# Shaping a minibinder against an S100 protein

The target is an S100 protein, a member of a family of small, helical proteins known for binding calcium. Its site is a largely hydrophobic surface formed by several helices and bordered by polar and charged side chains.

Target sequence: MSKQCGGPGAGAGAGARDPTALEKCMQGIIEVFHKYADSDKDCQYLSNKEFKEMLKNELPSFIAAQKDPNVVDNLIRSLDDNNDNKVDFKEFLNLIAGLSFSCERMYAQKKMKK

Starting minibinder, 76 residues long: SNEAMKLRKQNYALPIPFILYAFQLRKGKITAKQAKRKLKAAVRFNLIDELGEEDIQEIFEVADELIEIVDKEANQ

This is the structural model for those sequences.
């Protein structure tokens, strides 16, 4: 059986097929993971090399802000819960959640400072 | 535009170091006090030539809040 990533979720109704803003975000996260995971034919994991490539190409503002040259390698070691030198989709989602949460806390603090 | 670029840099300096030290804290490799100190040092290093001290101290407030949230969750 194919290990192909599934398409987008079901449409909202008959004839309406445009995804919502949130559905587009979720689709994009899935598409980015598999864009880089497909180079190994495994489809289900990012190697450490593929993960670095994904960070540099897809999160360049986050990477460019880091002056420590070791931060990405340190992040990979911290993220790899099962020590298999691979990042699965759930671990990738943990990264996305942490980035989003800390960005939202920064946004909320500025808004509350009036 | 220089102000807009500085604003974008301050938004991006914290998240990756936060995730790094949050994971270390959750794994019990460092204490919450150590995680706060390490995170703020990383943020300062990233921003020392970009922002004034007052702006950096505002980010430190967020850094402390984030680590406290992780530490509280880890102790439940």

The binder lays helix 1 across target Phe62, Leu75, Leu95 and Leu99. Helix 2 meets the target loop from Gln66 to Asp68, and helix 3 follows the target helix bearing Phe101, Arg105 and Met106. All structures here are models, and every effect on binding is an estimate that no experiment has tested.

Each step makes one or more swaps in the working design, the best binder so far, and they carry forward only if the prediction improves.

## Helix 1 and the loop-facing edge

Step 1 combines Tyr12→Lys, Ile19→Ala and Leu20→Asp. Predicted affinity falls sharply. Beforehand, binder Tyr12 rests on target Ser61 and Phe62, Ile19 on target Leu75, Leu95, Gly98 and Leu99, and Leu20 on target Asn74. The variant cannot be placed reliably. Trading hydrophobic surface for charge is a plausible cause, though no single swap can be blamed.

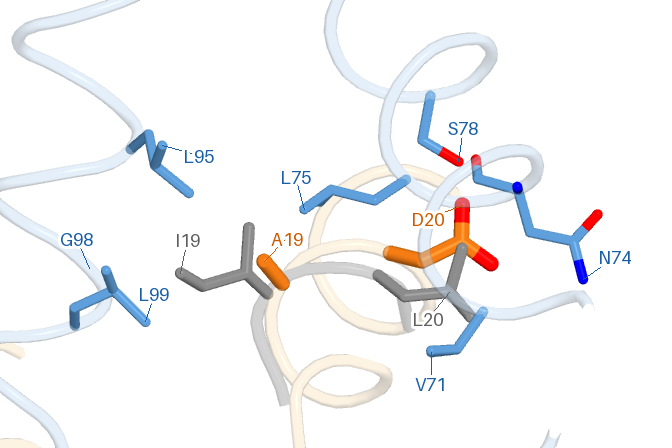
Leu20→Asp and Ile19→Ala, laid onto the earlier pose, with old side chains gray, new ones orange, and target residues including Asn74, Leu75 and Leu99 blue. Throughout, dashed lines are the polar contacts of just the one model drawn; a bond that most other predictions lack is treated as absent in the text.

Step 2 pairs Phe23→Asn with Phe45→Glu. Predicted binding is stronger, and both swaps are kept. Binder Phe23 lay against target Ser78 and Leu79, whereas Asn23 hydrogen-bonds to that serine's side chain and backbone. Binder Glu45 still touches target Lys67 but leaves target Asp68. Polar groups may suit these borders better than aromatic rings, but their contributions are not separated here.

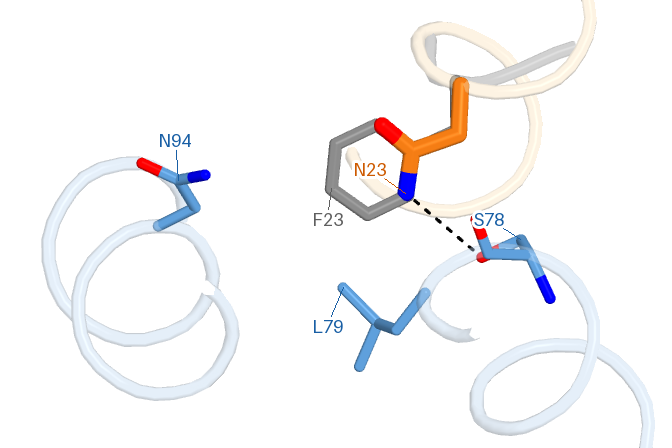
Phe23→Asn beside target Ser78, Leu79 and Asn94.

Step 3 makes Pro15→Leu and Pro17→Thr, and the result is expected to be a much weaker binder. Binder Pro15 nestles among target Phe62, Leu99, Ser102 and Met106, while Pro17 meets target Gln66. No dependable complex emerges after the swaps. Leucine may crowd the interface, or replacing both prolines may reshape the helix.

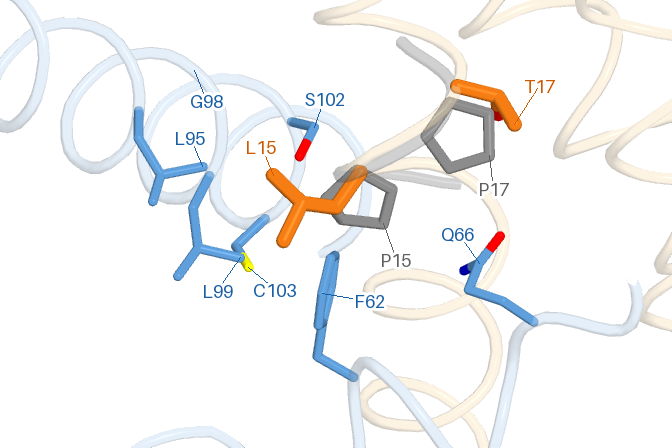
Pro15→Leu and Pro17→Thr with target Phe62, Gln66, Leu99 and Ser102.

Step 4 introduces Ile16→Ser, Asn46→Asp and Asp49→Tyr. The variant is far inferior by the score, and its position on the target is uncertain. In the working design, Ile16 touches target Phe62 and Leu75, Asn46 hydrogen-bonds to target Gln66 and the Lys67 backbone, and Asp49 forms a salt bridge with that lysine. Losing a hydrophobic group, a hydrogen-bond donor or a charge pair could each contribute.

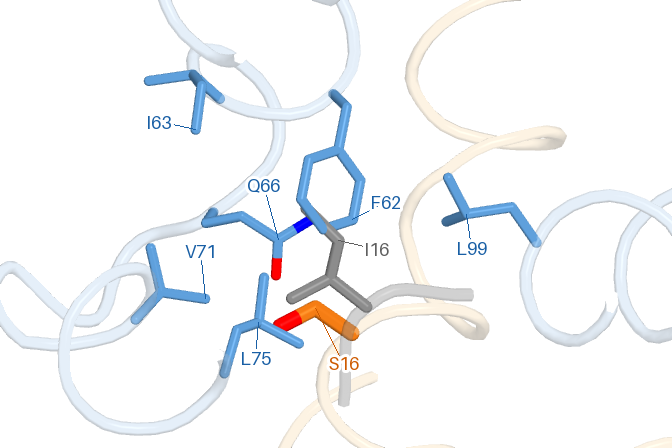
Ile16→Ser among target Phe62, Ile63, Leu75 and Leu99.

With Leu14→Ala and Ile19→Phe in step 5, predicted affinity falls. Binder residue 14 lets go of target Met106. The new ring reaches target Leu79 and Asn94 but leaves Gly98 and Leu99, and binder Asn23 loses its hydrogen bond to the target Ser78 backbone. The added bulk may unsettle neighboring contacts.

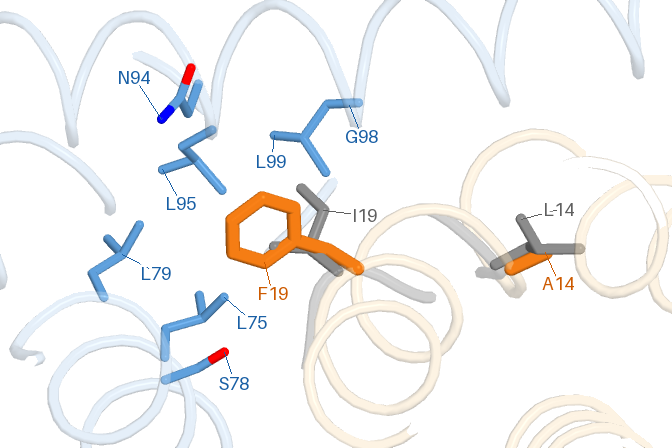
Ile19→Phe and Leu14→Ala with target Leu75, Leu79, Asn94 and Leu95.

## Helix 3 and the rim around target Phe62

Step 6 joins Ala13→Leu to Val62→His. Predicted binding is much weaker. Binder residue 13 only grazes target Ala65 and Gln66, before and after. Binder Val62 fits against target Arg105, Met106 and Gln109; histidine gives up the glutamine and hydrogen-bonds to the target backbone at Ser102 and Met106. Elsewhere, binder Lys27 and Asp49 lose their links to target Ser78 and Lys67. New hydrogen bonds need not make up for a disturbed fit.

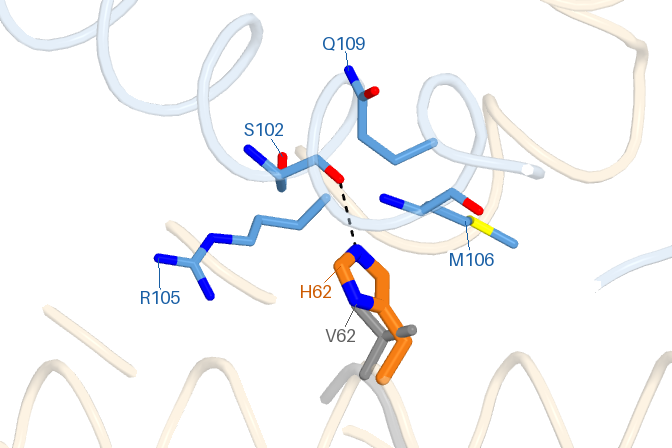
Val62→His beside target Ser102, Arg105, Met106 and Gln109.

Step 7 brings Tyr12→Trp, Leu20→Met and Glu45→Asp, giving a design expected to be a weaker binder. Tryptophan preserves the tyrosine's contacts, and methionine adds target Leu75 and Ser78. However, the shorter aspartate hardly reaches target Lys67, and binder Asn23 loses a hydrogen bond to target Ser78. Which change matters most is unresolved.

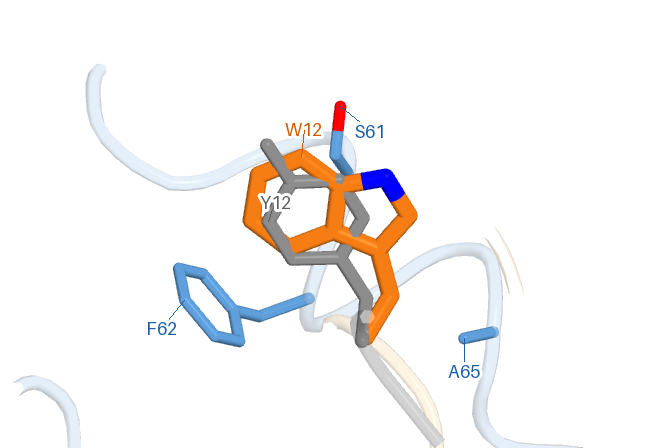
Tyr12→Trp with target Ser61, Phe62 and Ala65.

Step 8 makes Ala13→Trp alone, and predicted affinity falls. The indole settles on target Ala65, which alanine only brushed, but the salt bridge from binder Asp49 to target Lys67 disappears. Bulk here may disturb the fit along the target loop.

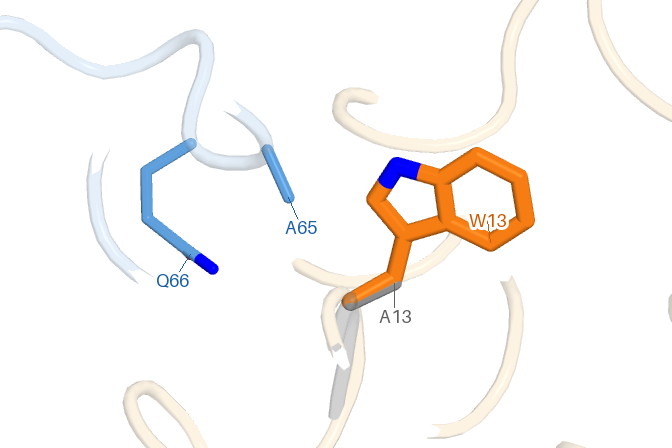
Ala13→Trp next to target Ala65 and Gln66.

In step 9, Ile16→Leu and Glu45→Ala leave predicted binding about the same. Leucine keeps target Phe62 and exchanges target Leu75 for Ile63, Gln66 and Leu99, while alanine largely withdraws from target Lys67. Either both swaps are tolerated or their effects cancel.

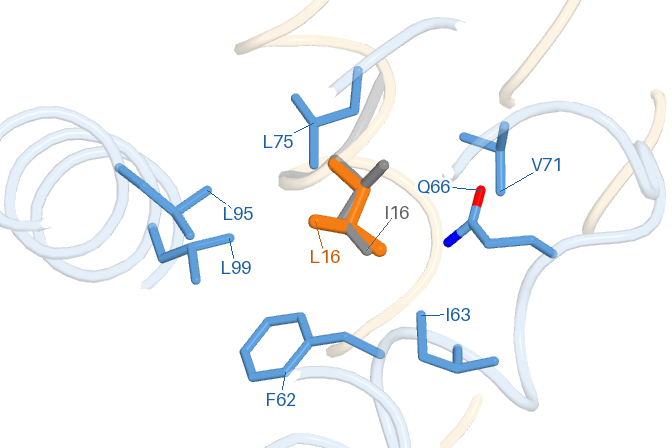
Ile16→Leu amid target Phe62, Ile63, Gln66, Leu75 and Leu99.

Step 10, Tyr12→His, is roughly level by the score. Histidine likewise lies against target Ser61 and Phe62, and the binder's backbone hydrogen bond to target Gln66 persists. A smaller ring apparently serves as well, and the working design retains tyrosine.

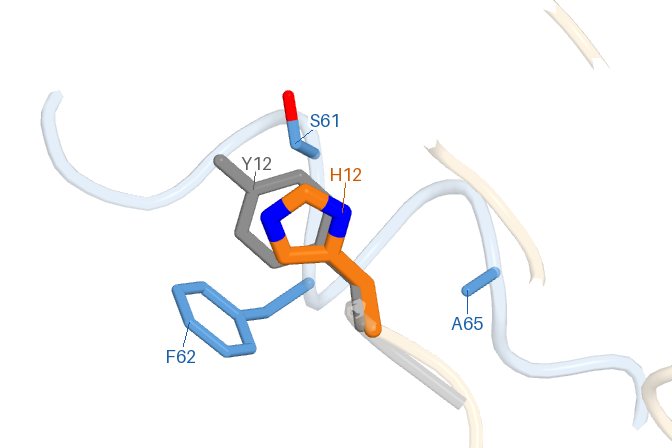
Tyr12→His beside target Ser61, Phe62 and Ala65.

## The surface around target Met106

Step 11 makes Ile59→Val. Predicted affinity rises, and valine enters the working design. Isoleucine only skimmed target Met106 and Gln109, whereas valine sits against the methionine. Binder Leu7 and Gln10 also reach target Met106, and Leu7 meets target Lys110. Removing a carbon seems to let helices 1 and 3 close around this patch.

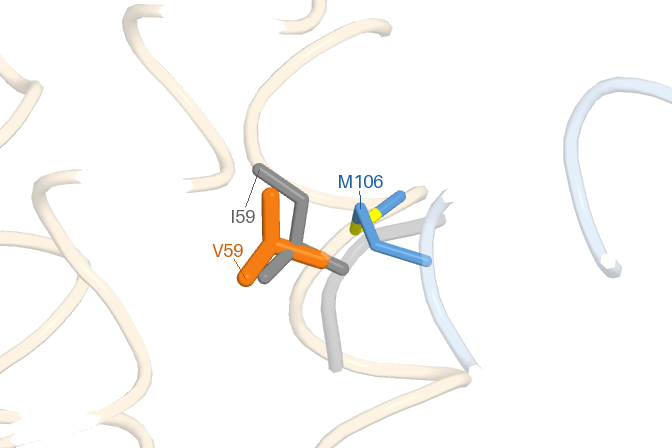
Ile59→Val next to target Met106.

Step 12 combines Ala13→Leu with Glu61→Gln, and predicted binding is far weaker. Leucine again makes little contact. Binder Gln61 keeps the hydrogen bond to target Gln109 but, being neutral, forfeits the salt bridge to target Lys113. The contacts just gained by binder Leu7 and Gln10 vanish, and binder Arg8 approaches the like-charged target Lys110. The lost charge may matter, but Ala13→Leu, shared with step 6, is also suspect.

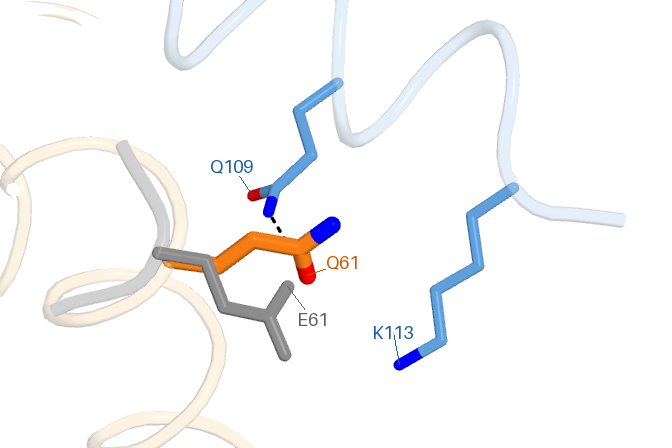
Glu61→Gln with target Gln109 and Lys113.

## The hydrophobic center and its flanks

Step 13 introduces Pro15→Gly, Ile19→Val and Val59→Thr. The design is superior by the score, and all three swaps carry forward. Binder Val19 retains target Leu75, Leu95, Gly98 and Leu99. Glycine only lightly touches the proline's former partners, and threonine eases away from target Met106. Meanwhile, binder Leu7, Pro17 and Phe18 gain target Tyr107, Gln66 and Gly98, respectively. Less bulk may help helix 1 settle, though the credit belongs to the group.

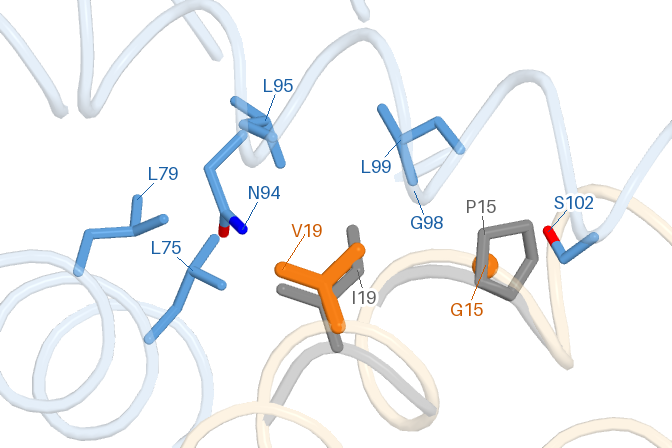
Ile19→Val and Pro15→Gly with target Leu75, Leu95, Gly98, Leu99 and Ser102.

Step 14 applies Ile16→Leu by itself, and predicted affinity is essentially unchanged. Leucine keeps target Phe62 and Gln66 and trades target Leu75 for Ile63 and Leu99, while binder Leu20 picks up the abandoned contact. This pocket appears to accept either isomer, and isoleucine stays.

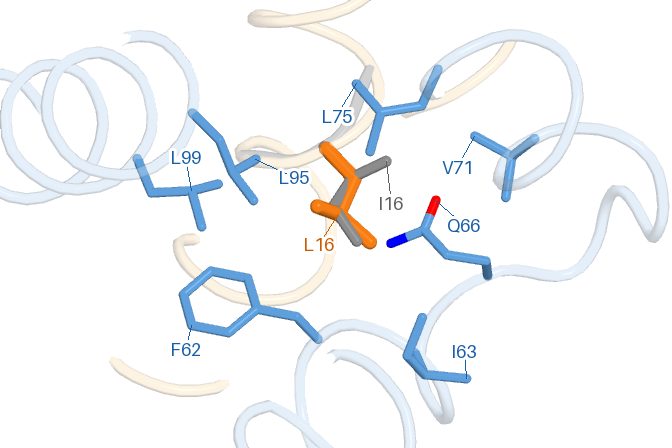
Ile16→Leu surrounded by target Phe62, Ile63, Gln66, Leu75 and Leu99.

With Glu45→Trp in step 15, predicted binding holds about steady. Tryptophan touches target Asp68 as well as Lys67, as the starting phenylalanine did, to no evident benefit. Glutamate remains, but such tolerance suggests that the gain in step 2 owes more to Phe23→Asn.

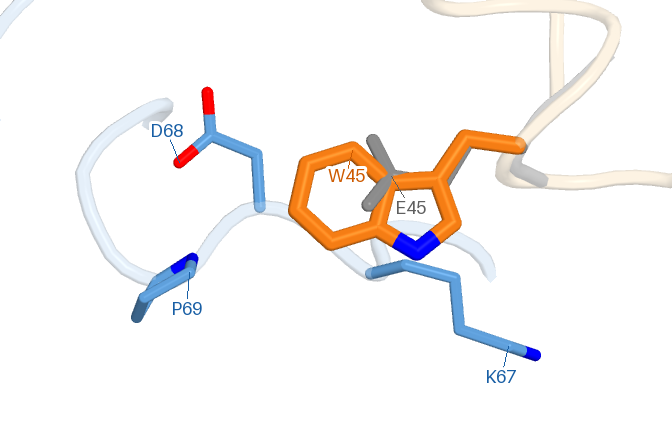
Glu45→Trp beside target Lys67, Asp68 and Pro69.

Step 16 makes Thr59→Trp, which is inferior by the score. Tryptophan engages target Met106 more than threonine does, yet binder Leu7 and Gln10 lose that methionine, and Leu7 also leaves target Lys110. These are the contacts gained in step 11, which suggests that a large residue here displaces its neighbors.

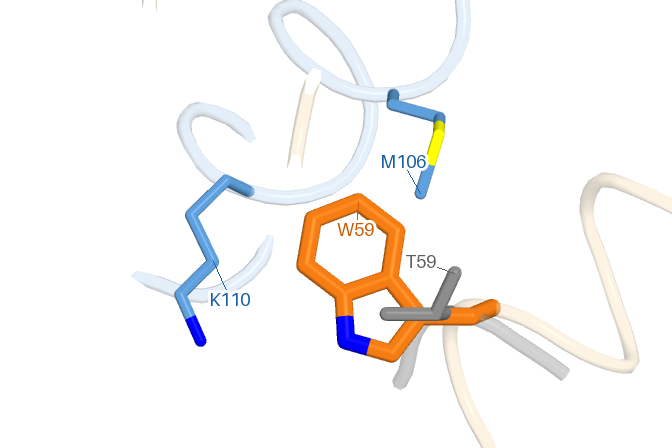
Thr59→Trp with target Met106 and Lys110.

## The whole interface

The best design is that of step 13, which differs from the start by Pro15→Gly, Ile19→Val, Phe23→Asn, Phe45→Glu and Ile59→Thr. Its interface is modeled with confidence, and it is expected to be a much stronger binder than the start.

Final sequence: SNEAMKLRKQNYALGIPFVLYANQLRKGKITAKQAKRKLKAAVRENLIDELGEEDIQETFEVADELIEIVDKEANQ

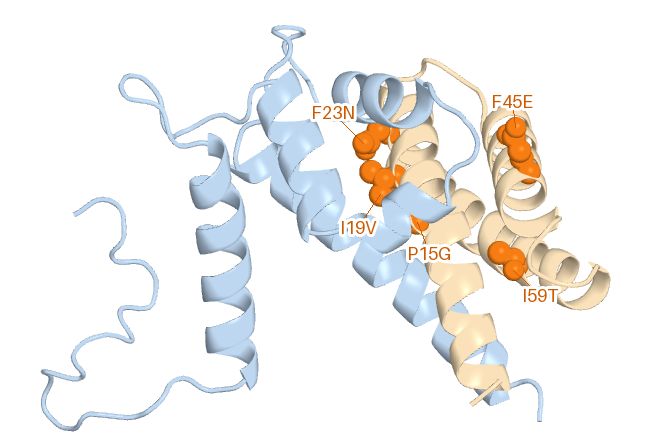
The final complex, with the target pale blue, the binder pale orange, and side chains that differ from the start as orange spheres.

The predictions favor a binder with compact aliphatic side chains over the target's hydrophobic center: isoleucine or leucine at position 16, and valine at 19 together with glycine at 15. Around them, a tyrosine or histidine ring at binder position 12 covers target Phe62, and binder Asn23 hydrogen-bonds to target Ser78 and Asn94.

Along the target helix bearing Met106, the models favor a small residue at binder position 59, leaving room for binder Leu7 and Gln10. Binder Phe18, Val62, Leu66 and Ile69 supply further packing, while binder Lys27, Asn46, Glu58, Glu61 and Glu65 pair with the polar border, although their individual worth is untested. Binder position 45 appears permissive.

The predictions argue against bulk at binder positions 13 and 59. Less certainly, because those swaps come in groups, they also disfavor leucine at 15, alanine or phenylalanine at 19, and polar replacements at 16, 20 and 62.